User: The target is an SMI1/KNR4 family protein from Kribbella.

Target sequence: MNDSTMDKVFDRLLSRGVSKSEFRGCSPQEIGEIKARQGVSAIPGEYLCYLQHIGRGAGSFQKGTDAYYPNVLDLKEAAEELLEENGSKIVLGPKSLVFEMHQGYEFAWFPDVETNRPAVNWYSEVSGDEIKEWPSLPAYLMYRLRGG

Starting nanobody, numbered sequentially: QVQLQESGGGLVQAGGSLRLSCAASGRTDSLKSMGWFRQAPGKEREFVATIFLSSGATYYTDSVKGRFTISRDNAKNTVYLQMNSLKPDDTAVYYCAAAERVSFRYDLQSKYDYWGQGTQVTVSS

Modelled complex:
């Protein structure tokens, strides 16, 4: 079930020229794979909505960013490797889910997927442990859709 | 300690196909990715394709997308590069590479821990 906030994200994609026929959702089996590989027991409702509608793609949206199935399966492990390489003090934790990585040096994650509407955290090796935060997944995605 | 052995290189006419193999031996359970780089005469070694061994996710340089397919056979610890619609510009020594890490900077040579000896691919016009 989409809430109105994810509906606004989808409407914004359509208004930017992505057609509805380009939305590629994940199957229940693919979502189960994401849970297993990310080591989590839950998927927040807004991210579930994202996965069900665009979890495998939405036209040119996020082209050049690793966010879609099957790439999402490897993101938490890759983020942990990046943090270790950079000597970061950030610990992602067992309830975290890494849902985006940009060019291998920036990533976004939910710190606790068991929260009803988790915040989105963002790390870049350029700024290091001075992370950025958004109050929710739709807020983050709407920021991304403003061009950056 | 991991050893990589490429095979399948050779001479082929433009428009033809060739399949490269890379067999890994030794402590292969530590490997998390395997891929291919190539080096043409007078050029730097460049990324071609990689596969993440656990997920099966694949990544390609733009110039080979739609023509080359990387795949794996986990039972044989072997990765393949199927090369179709070959062009003279594909002429190079092809190197297998493997890593004990997952990195989305997979196009950087420094992310790979092990390398094969290389196999020559020559595409004639």
């Amino acid at each position: 079930m989409n809430d109105s906030t994810m509906d606004k994200v989808f409407d914004r994609l359509l208004s930017r020229g992505v057609s509805k026929s380009e939305f590629r959702g994940c199957s229940p089996q693919e979502i189960g794979e994401i849970k297993a590989r990310q080591g989590v027991s839950a998927i927040p409702g807004e991210y579930l909505c994202y996965l069900q509608h665009i979890g495998r793609g939405a036209g040119s949206f996020q082209k050049g960013t690793d966010a879609y199935y099957p790439n999402v399966l490897d993101l938490k492990e890759a983020a942990e490797e990046l943090l270790e390489e950079n000597g970061s003090k950030i610990v992602l934790g067992p309830k975290s889910l890494v849902f985006e990585m940009h060019q291998g040096y920036e990533f976004a994650w939910f710190p606790d997927v068991e929260t009803n509407r988790p915040a989105v955290n963002w790390y870049s090796e350029v700024s290091g442990d001075e992370i950025k935060e958004w109050p929710s997944l739709p807020a983050y995605l709407m920021y991304r859709l403003r061009g950056g | 300690q991991v050893q990589l052995q490429e095979s399948g290189g050779g001479l082929v006419q433009a428009g033809g196909s060739l399949r490269l193999s890379c067999a890994a031996s030794g402590r292969t359970d530590s490997l998390k990715s395997m891929g291919w780089f190539r080096q043409a005469p007078g050029k730097e070694r460049e990324f071609v394709a990689t596969i993440f061994l656990s997920s099966g996710a694949t990544y390609y340089t733009d110039s080979v997308k739609g023509r080359f397919t990387i795949s794996r056979d986990n039972a044989k610890n072997t990765v393949y590069l199927q090369m179709n619609s070959l062009k003279p510009d594909d002429t190079a020594v092809y190197y297998c590479a493997a890593a004990e890490r997952v990195s989305f900077r997979y196009d950087l040579q420094s992310k790979y821990d092990y390398w094969g000896q290389g196999t020559q691919v020559t595409v004639s016009s």

Advisor: The structures and outcomes discussed here are a model's predictions, plausible but never measured.

User: What does K32N/S54T do to the nanobody?

Advisor: It is expected to reduce affinity sharply. The starting K32 forms a salt bridge with target E77, and S54 hydrogen-bonds to target R37. The variant has no reliable pose, so losing the charge pair is only a possible cause.

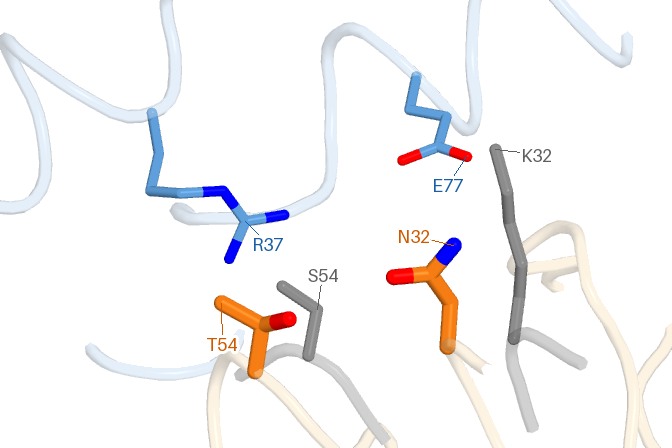
K32N/S54T near target R37 and E77, with old side chains gray, new ones orange and target residues blue. These views use one predicted model apiece and draw its polar contacts as dashes; only those that persist from model to model count as bonds in the text.

User: And S54A/Y106V?

Advisor: Predicted binding is essentially unchanged, so the baseline stays. Alanine gives up the hydrogen bond to target R37, suggesting that bond is dispensable. Neither residue at binder position 106 makes steady contact.

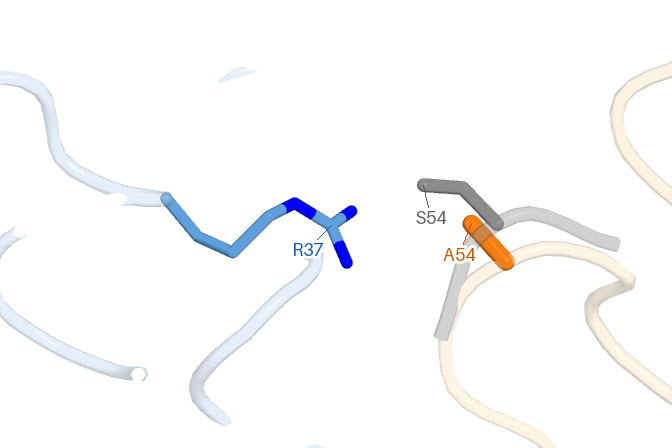
S54A beside target R37.

User: What about F52L/F104I?

Advisor: The pair is computed to be unfavorable. L52 still rests against target D74. Binder F104 spans target D66, D74, L75, A78 and M101, whereas isoleucine reaches only target A78 and G104, probably underfilling this partly hydrophobic patch.

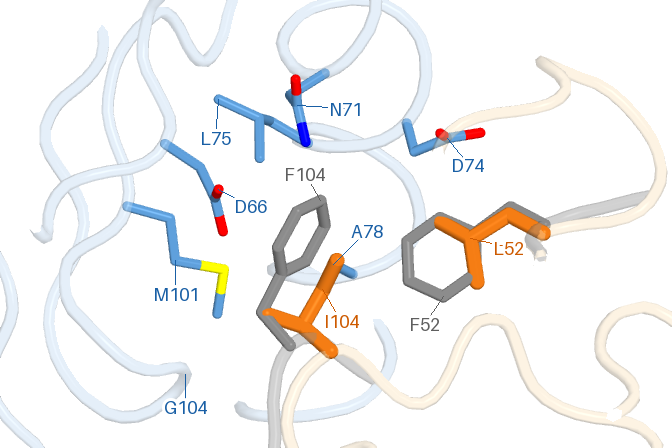
F52L/F104I with target D66, D74, L75, A78, M101 and G104.

User: How does F52Y/R101Q/R105I fare?

Advisor: The calculation strongly disfavors it and finds no trustworthy pose. Removing both arginines forfeits salt bridges to target E85 and E125, which plausibly matters on this acidic surface, though F52Y may contribute.

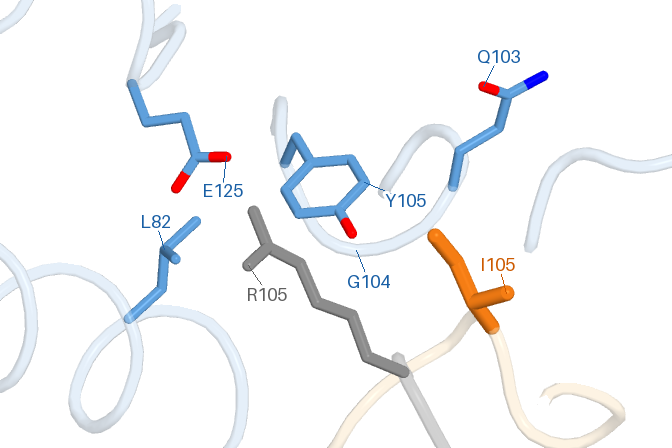
R105I near target G104, Y105 and E125.

User: What happens with S54R/Y59M?

Advisor: Predicted binding is improved, making this the baseline. R54 lies against target R37 despite their like charges, and M59 largely loses tyrosine's contact with target N71. Binder A57 now meets target P70 and N71, and binder F104 also reaches N71. That added packing may outweigh the repulsion.

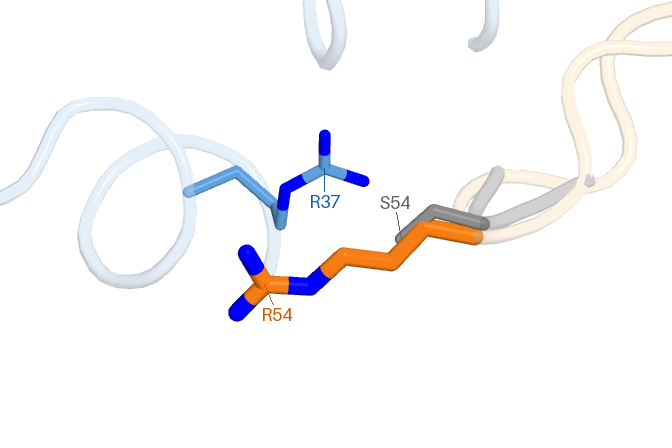
S54R beside target R37.

User: Next, S55I/K111R?

Advisor: A large loss of affinity is expected, and the pose is uncertain. Isoleucine cannot make serine's hydrogen bond to target D74 and may crowd the site. Arginine keeps the charge that pairs with target E85, but neither swap is isolated.

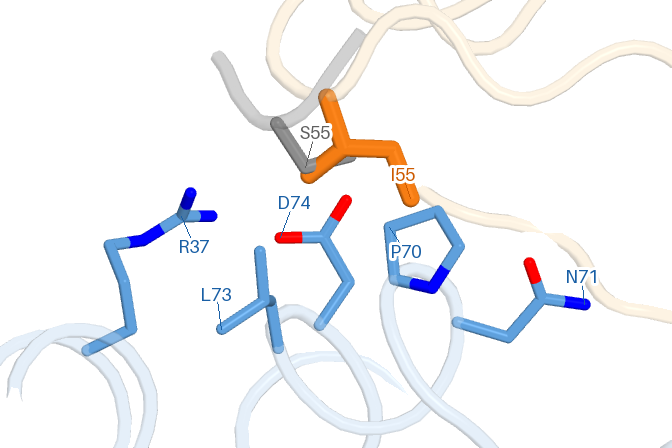
S55I near target P70, L73 and D74.

User: And F52T/R54K/F104H?

Advisor: This is computed to be very unfavorable. T52 adds a hydrogen bond to target D74, and K54 behaves like arginine. H104 leaves target D66, D74 and L75 for L82 and E85, suggesting that the polar ring displaces CDR3.

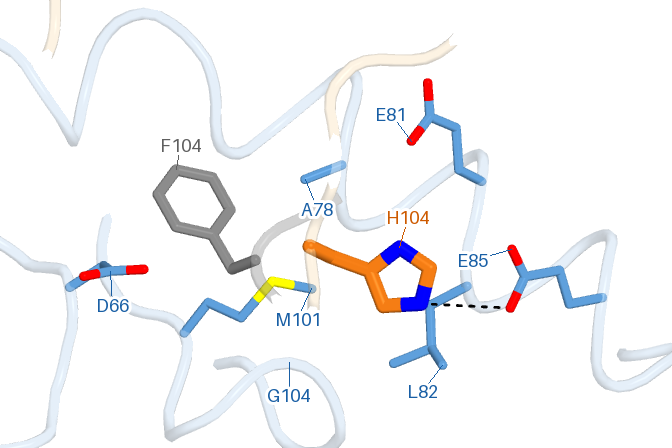
F104H with target D66, A78, L82, E85 and M101.

User: What does F104A/R105H do?

Advisor: Predicted binding is greatly reduced. A104 loses target D66, N71, D74 and L75, while H105 lacks arginine's salt bridge to target E125. New hydrogen bonds to target E81 apparently cannot compensate.

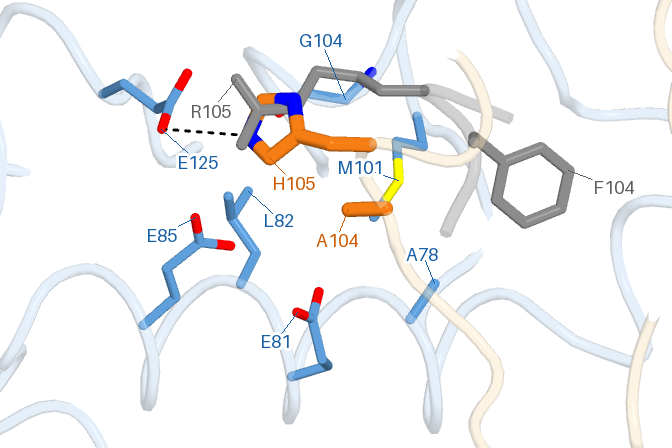
F104A/R105H with target A78, E81, L82 and E125.

User: How about M59K/F104M/D107N?

Advisor: The calculation favors it, and it becomes the baseline. K59 forms a salt bridge with target D66 and a hydrogen bond with N71, while flexible M104 keeps target D66, L75, A78 and M101. N107 makes no steady contact but removes a negative charge from a binder facing an acidic site. Any of the three could contribute.

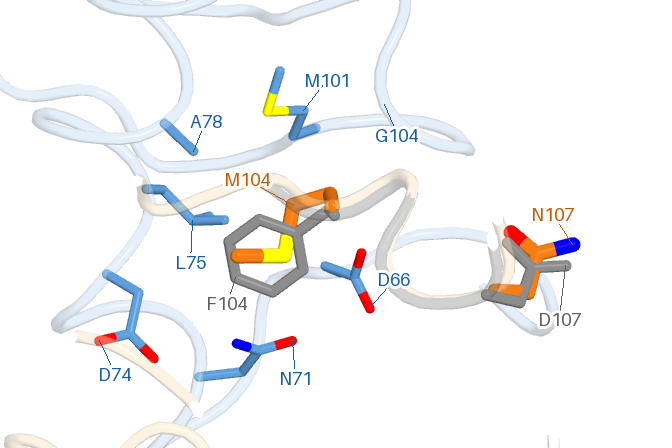
F104M/D107N with target D66, L75, A78 and M101.

User: And M104W/K111H?

Advisor: These swaps are expected to reduce affinity considerably. Tryptophan touches more of the target, but H111 loses the salt bridge to target E85. Binder F52 also parts from target D74, and binder K59 loses its hydrogen bond to target N71, perhaps because the bulky ring shifts the fit.

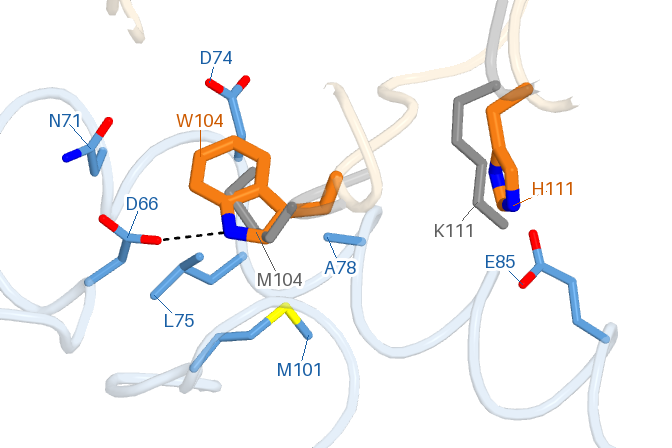
M104W/K111H with target D66, D74, L75, A78 and E85.

User: What of R54S/K59Y/M104F?

Advisor: Restoring these starting residues is strongly disfavored by the calculation. F104 regains target D74, but Y59 cannot form the salt bridge with target D66, and S54 only grazes target R37. N107 remains, so it seems insufficient to explain the earlier gain.

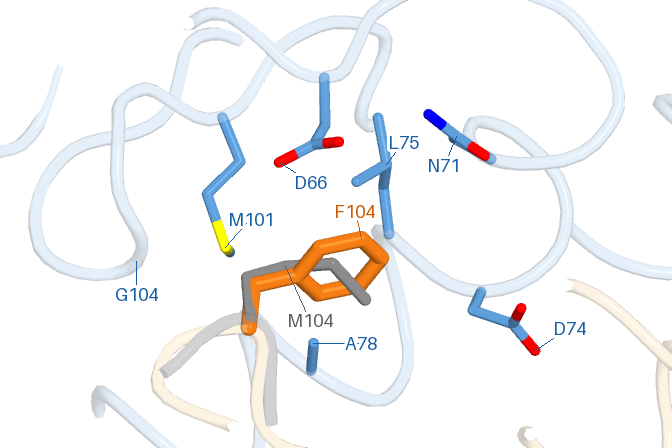
M104F with target D66, D74, L75, A78 and M101.

User: And R54S/K59Y/Q109E?

Advisor: Predicted binding is reduced. S54 hydrogen-bonds to target R37, but the salt bridge to target D66 disappears, as does binder A57's packing. E109 has no steady contact. The drop is smaller than the previous variant's, hinting that keeping M104 helps.

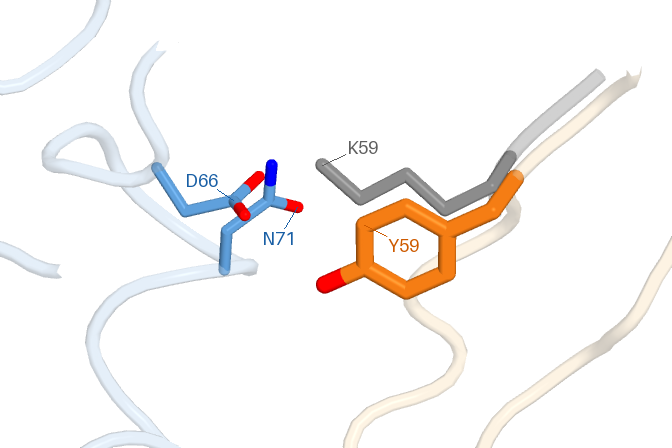
K59Y beside target D66 and N71.

User: What does R101A/M104L/R105A give?

Advisor: It is computed to be highly unfavorable. A101 still touches target E81, but L104 loses target L75 and A78. A105 gives up both the salt bridge to target E125 and the hydrogen bond to target G104's backbone.

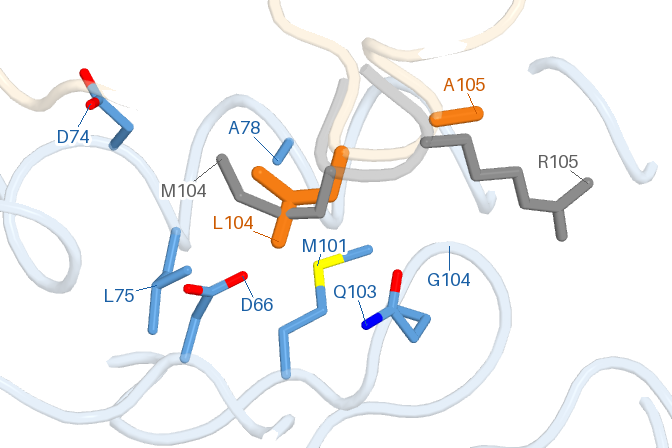
M104L/R105A with target D66, L75, A78, M101 and G104.

User: How does R54V/R105H do?

Advisor: Affinity is expected to fall steeply. V54 still touches target R37, without the repulsion. H105 retains the hydrogen bond to target G104 but loses the salt bridge to target E125, again pointing to a need for a long, positive side chain.

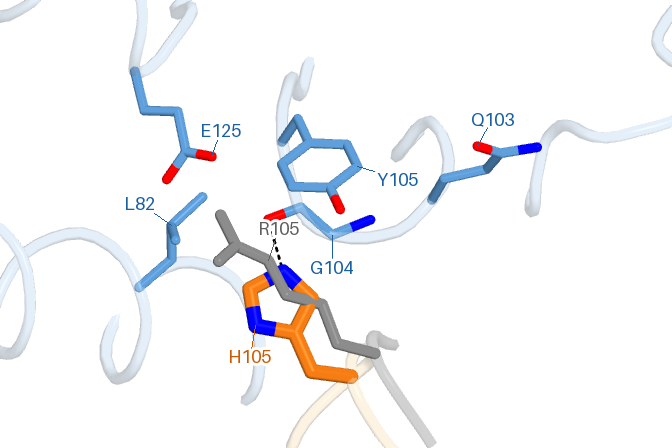
R105H near target G104, Y105 and E125.

User: And S55N/K59R/R105Q?

Advisor: The calculation disfavors it heavily, with no dependable pose. The swaps alter the binder's partners for target D74, D66 and E125 at once. Neutral glutamine cannot form the E125 salt bridge, though its share of the loss is unknown.

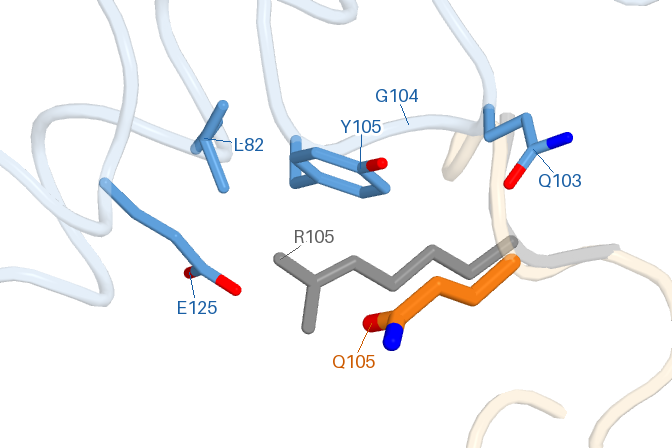
R105Q, laid onto the earlier design's pose, near target G104, Y105 and E125.

User: What about R54A/K59Y/M104F?

Advisor: Predicted binding is much reduced. A54 hardly reaches target R37, Y59 drops the salt bridge to target D66, and F104's renewed contact with target D74 seems not to compensate. This echoes the matching variant with serine at 54.

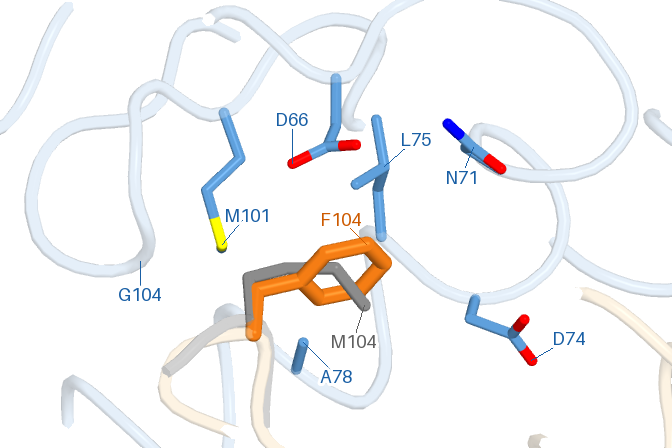
M104F with target D66, D74, L75, A78 and M101.

User: And S55A/K59Y?

Advisor: This pair is computed to be strongly unfavorable. A55 still touches target L73 but cannot hydrogen-bond to D74. Y59 keeps the hydrogen bond to target N71 but only packs against D66. Losing polar bonds to both aspartates is the likely cost.

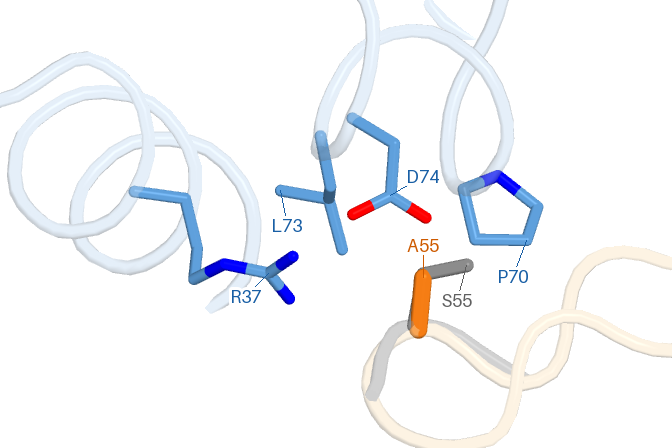
S55A near target L73 and D74.

User: What does D29F/V102M do?

Advisor: It is expected to enhance affinity and becomes the baseline. M102 keeps valine's contacts with target E77 and A78 and extends to D74. F29, like the aspartate it replaces, makes no steady contact, though shedding a negative charge may help. The two effects cannot be separated.

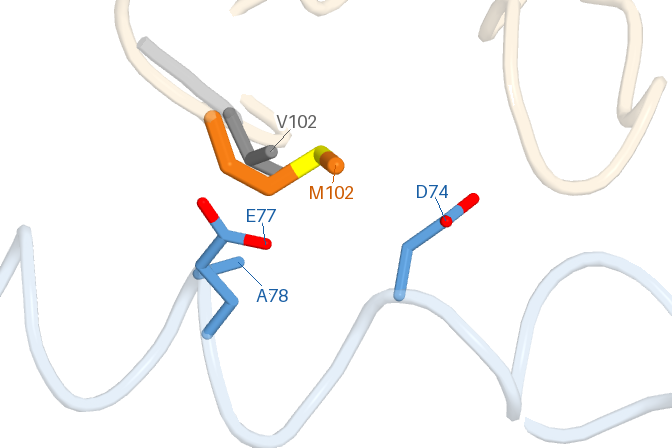
V102M with target D74, E77 and A78.

User: Which design is best overall?

Advisor: That last baseline, carrying D29F/S54R/Y59K/V102M/F104M/D107N. Its predicted binding is greatly improved over the start, and its modelled interface is confident.

Final sequence: QVQLQESGGGLVQAGGSLRLSCAASGRTFSLKSMGWFRQAPGKEREFVATIFLRSGATKYTDSVKGRFTISRDNAKNTVYLQMNSLKPDDTAVYYCAAAERMSMRYNLQSKYDYWGQGTQVTVSS

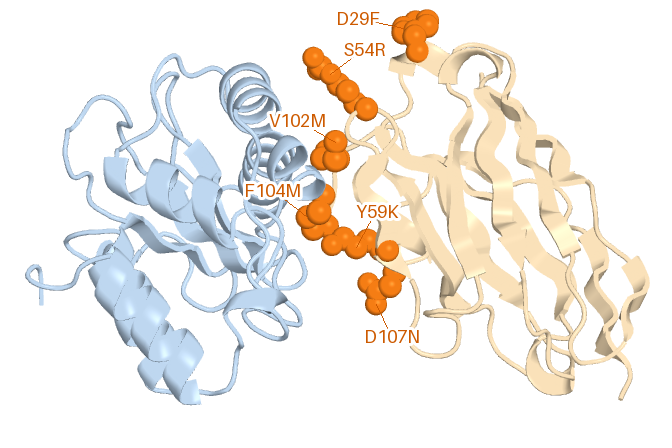
The final complex, with the target pale blue, the binder pale orange and side chains that differ from the start as orange spheres.

User: What does this target want from a binder?

Advisor: The predictions favor positive side chains facing its acidic residues: binder K32, K59, R101, R105 and K111 pair with target E77, D66, E81, E125 and E85, respectively.

They also favor long, flexible hydrophobic residues in CDR3, with binder M102 along target D74, E77 and A78, and binder M104 against target L75, A78 and M101. In CDR2, binder S55 supplies a small hydrogen-bond donor for target D74, F52 packs on that same aspartate, and A57 fits against target P70 and N71. Binder R54 is accommodated beside target R37 despite its charge.

Because swaps come in groups, individual preferences remain inferences. The patterns to avoid are replacing binder R105 or S55, giving up the lysine at 59, and putting a small, branched, polar or very bulky side chain at binder position 104.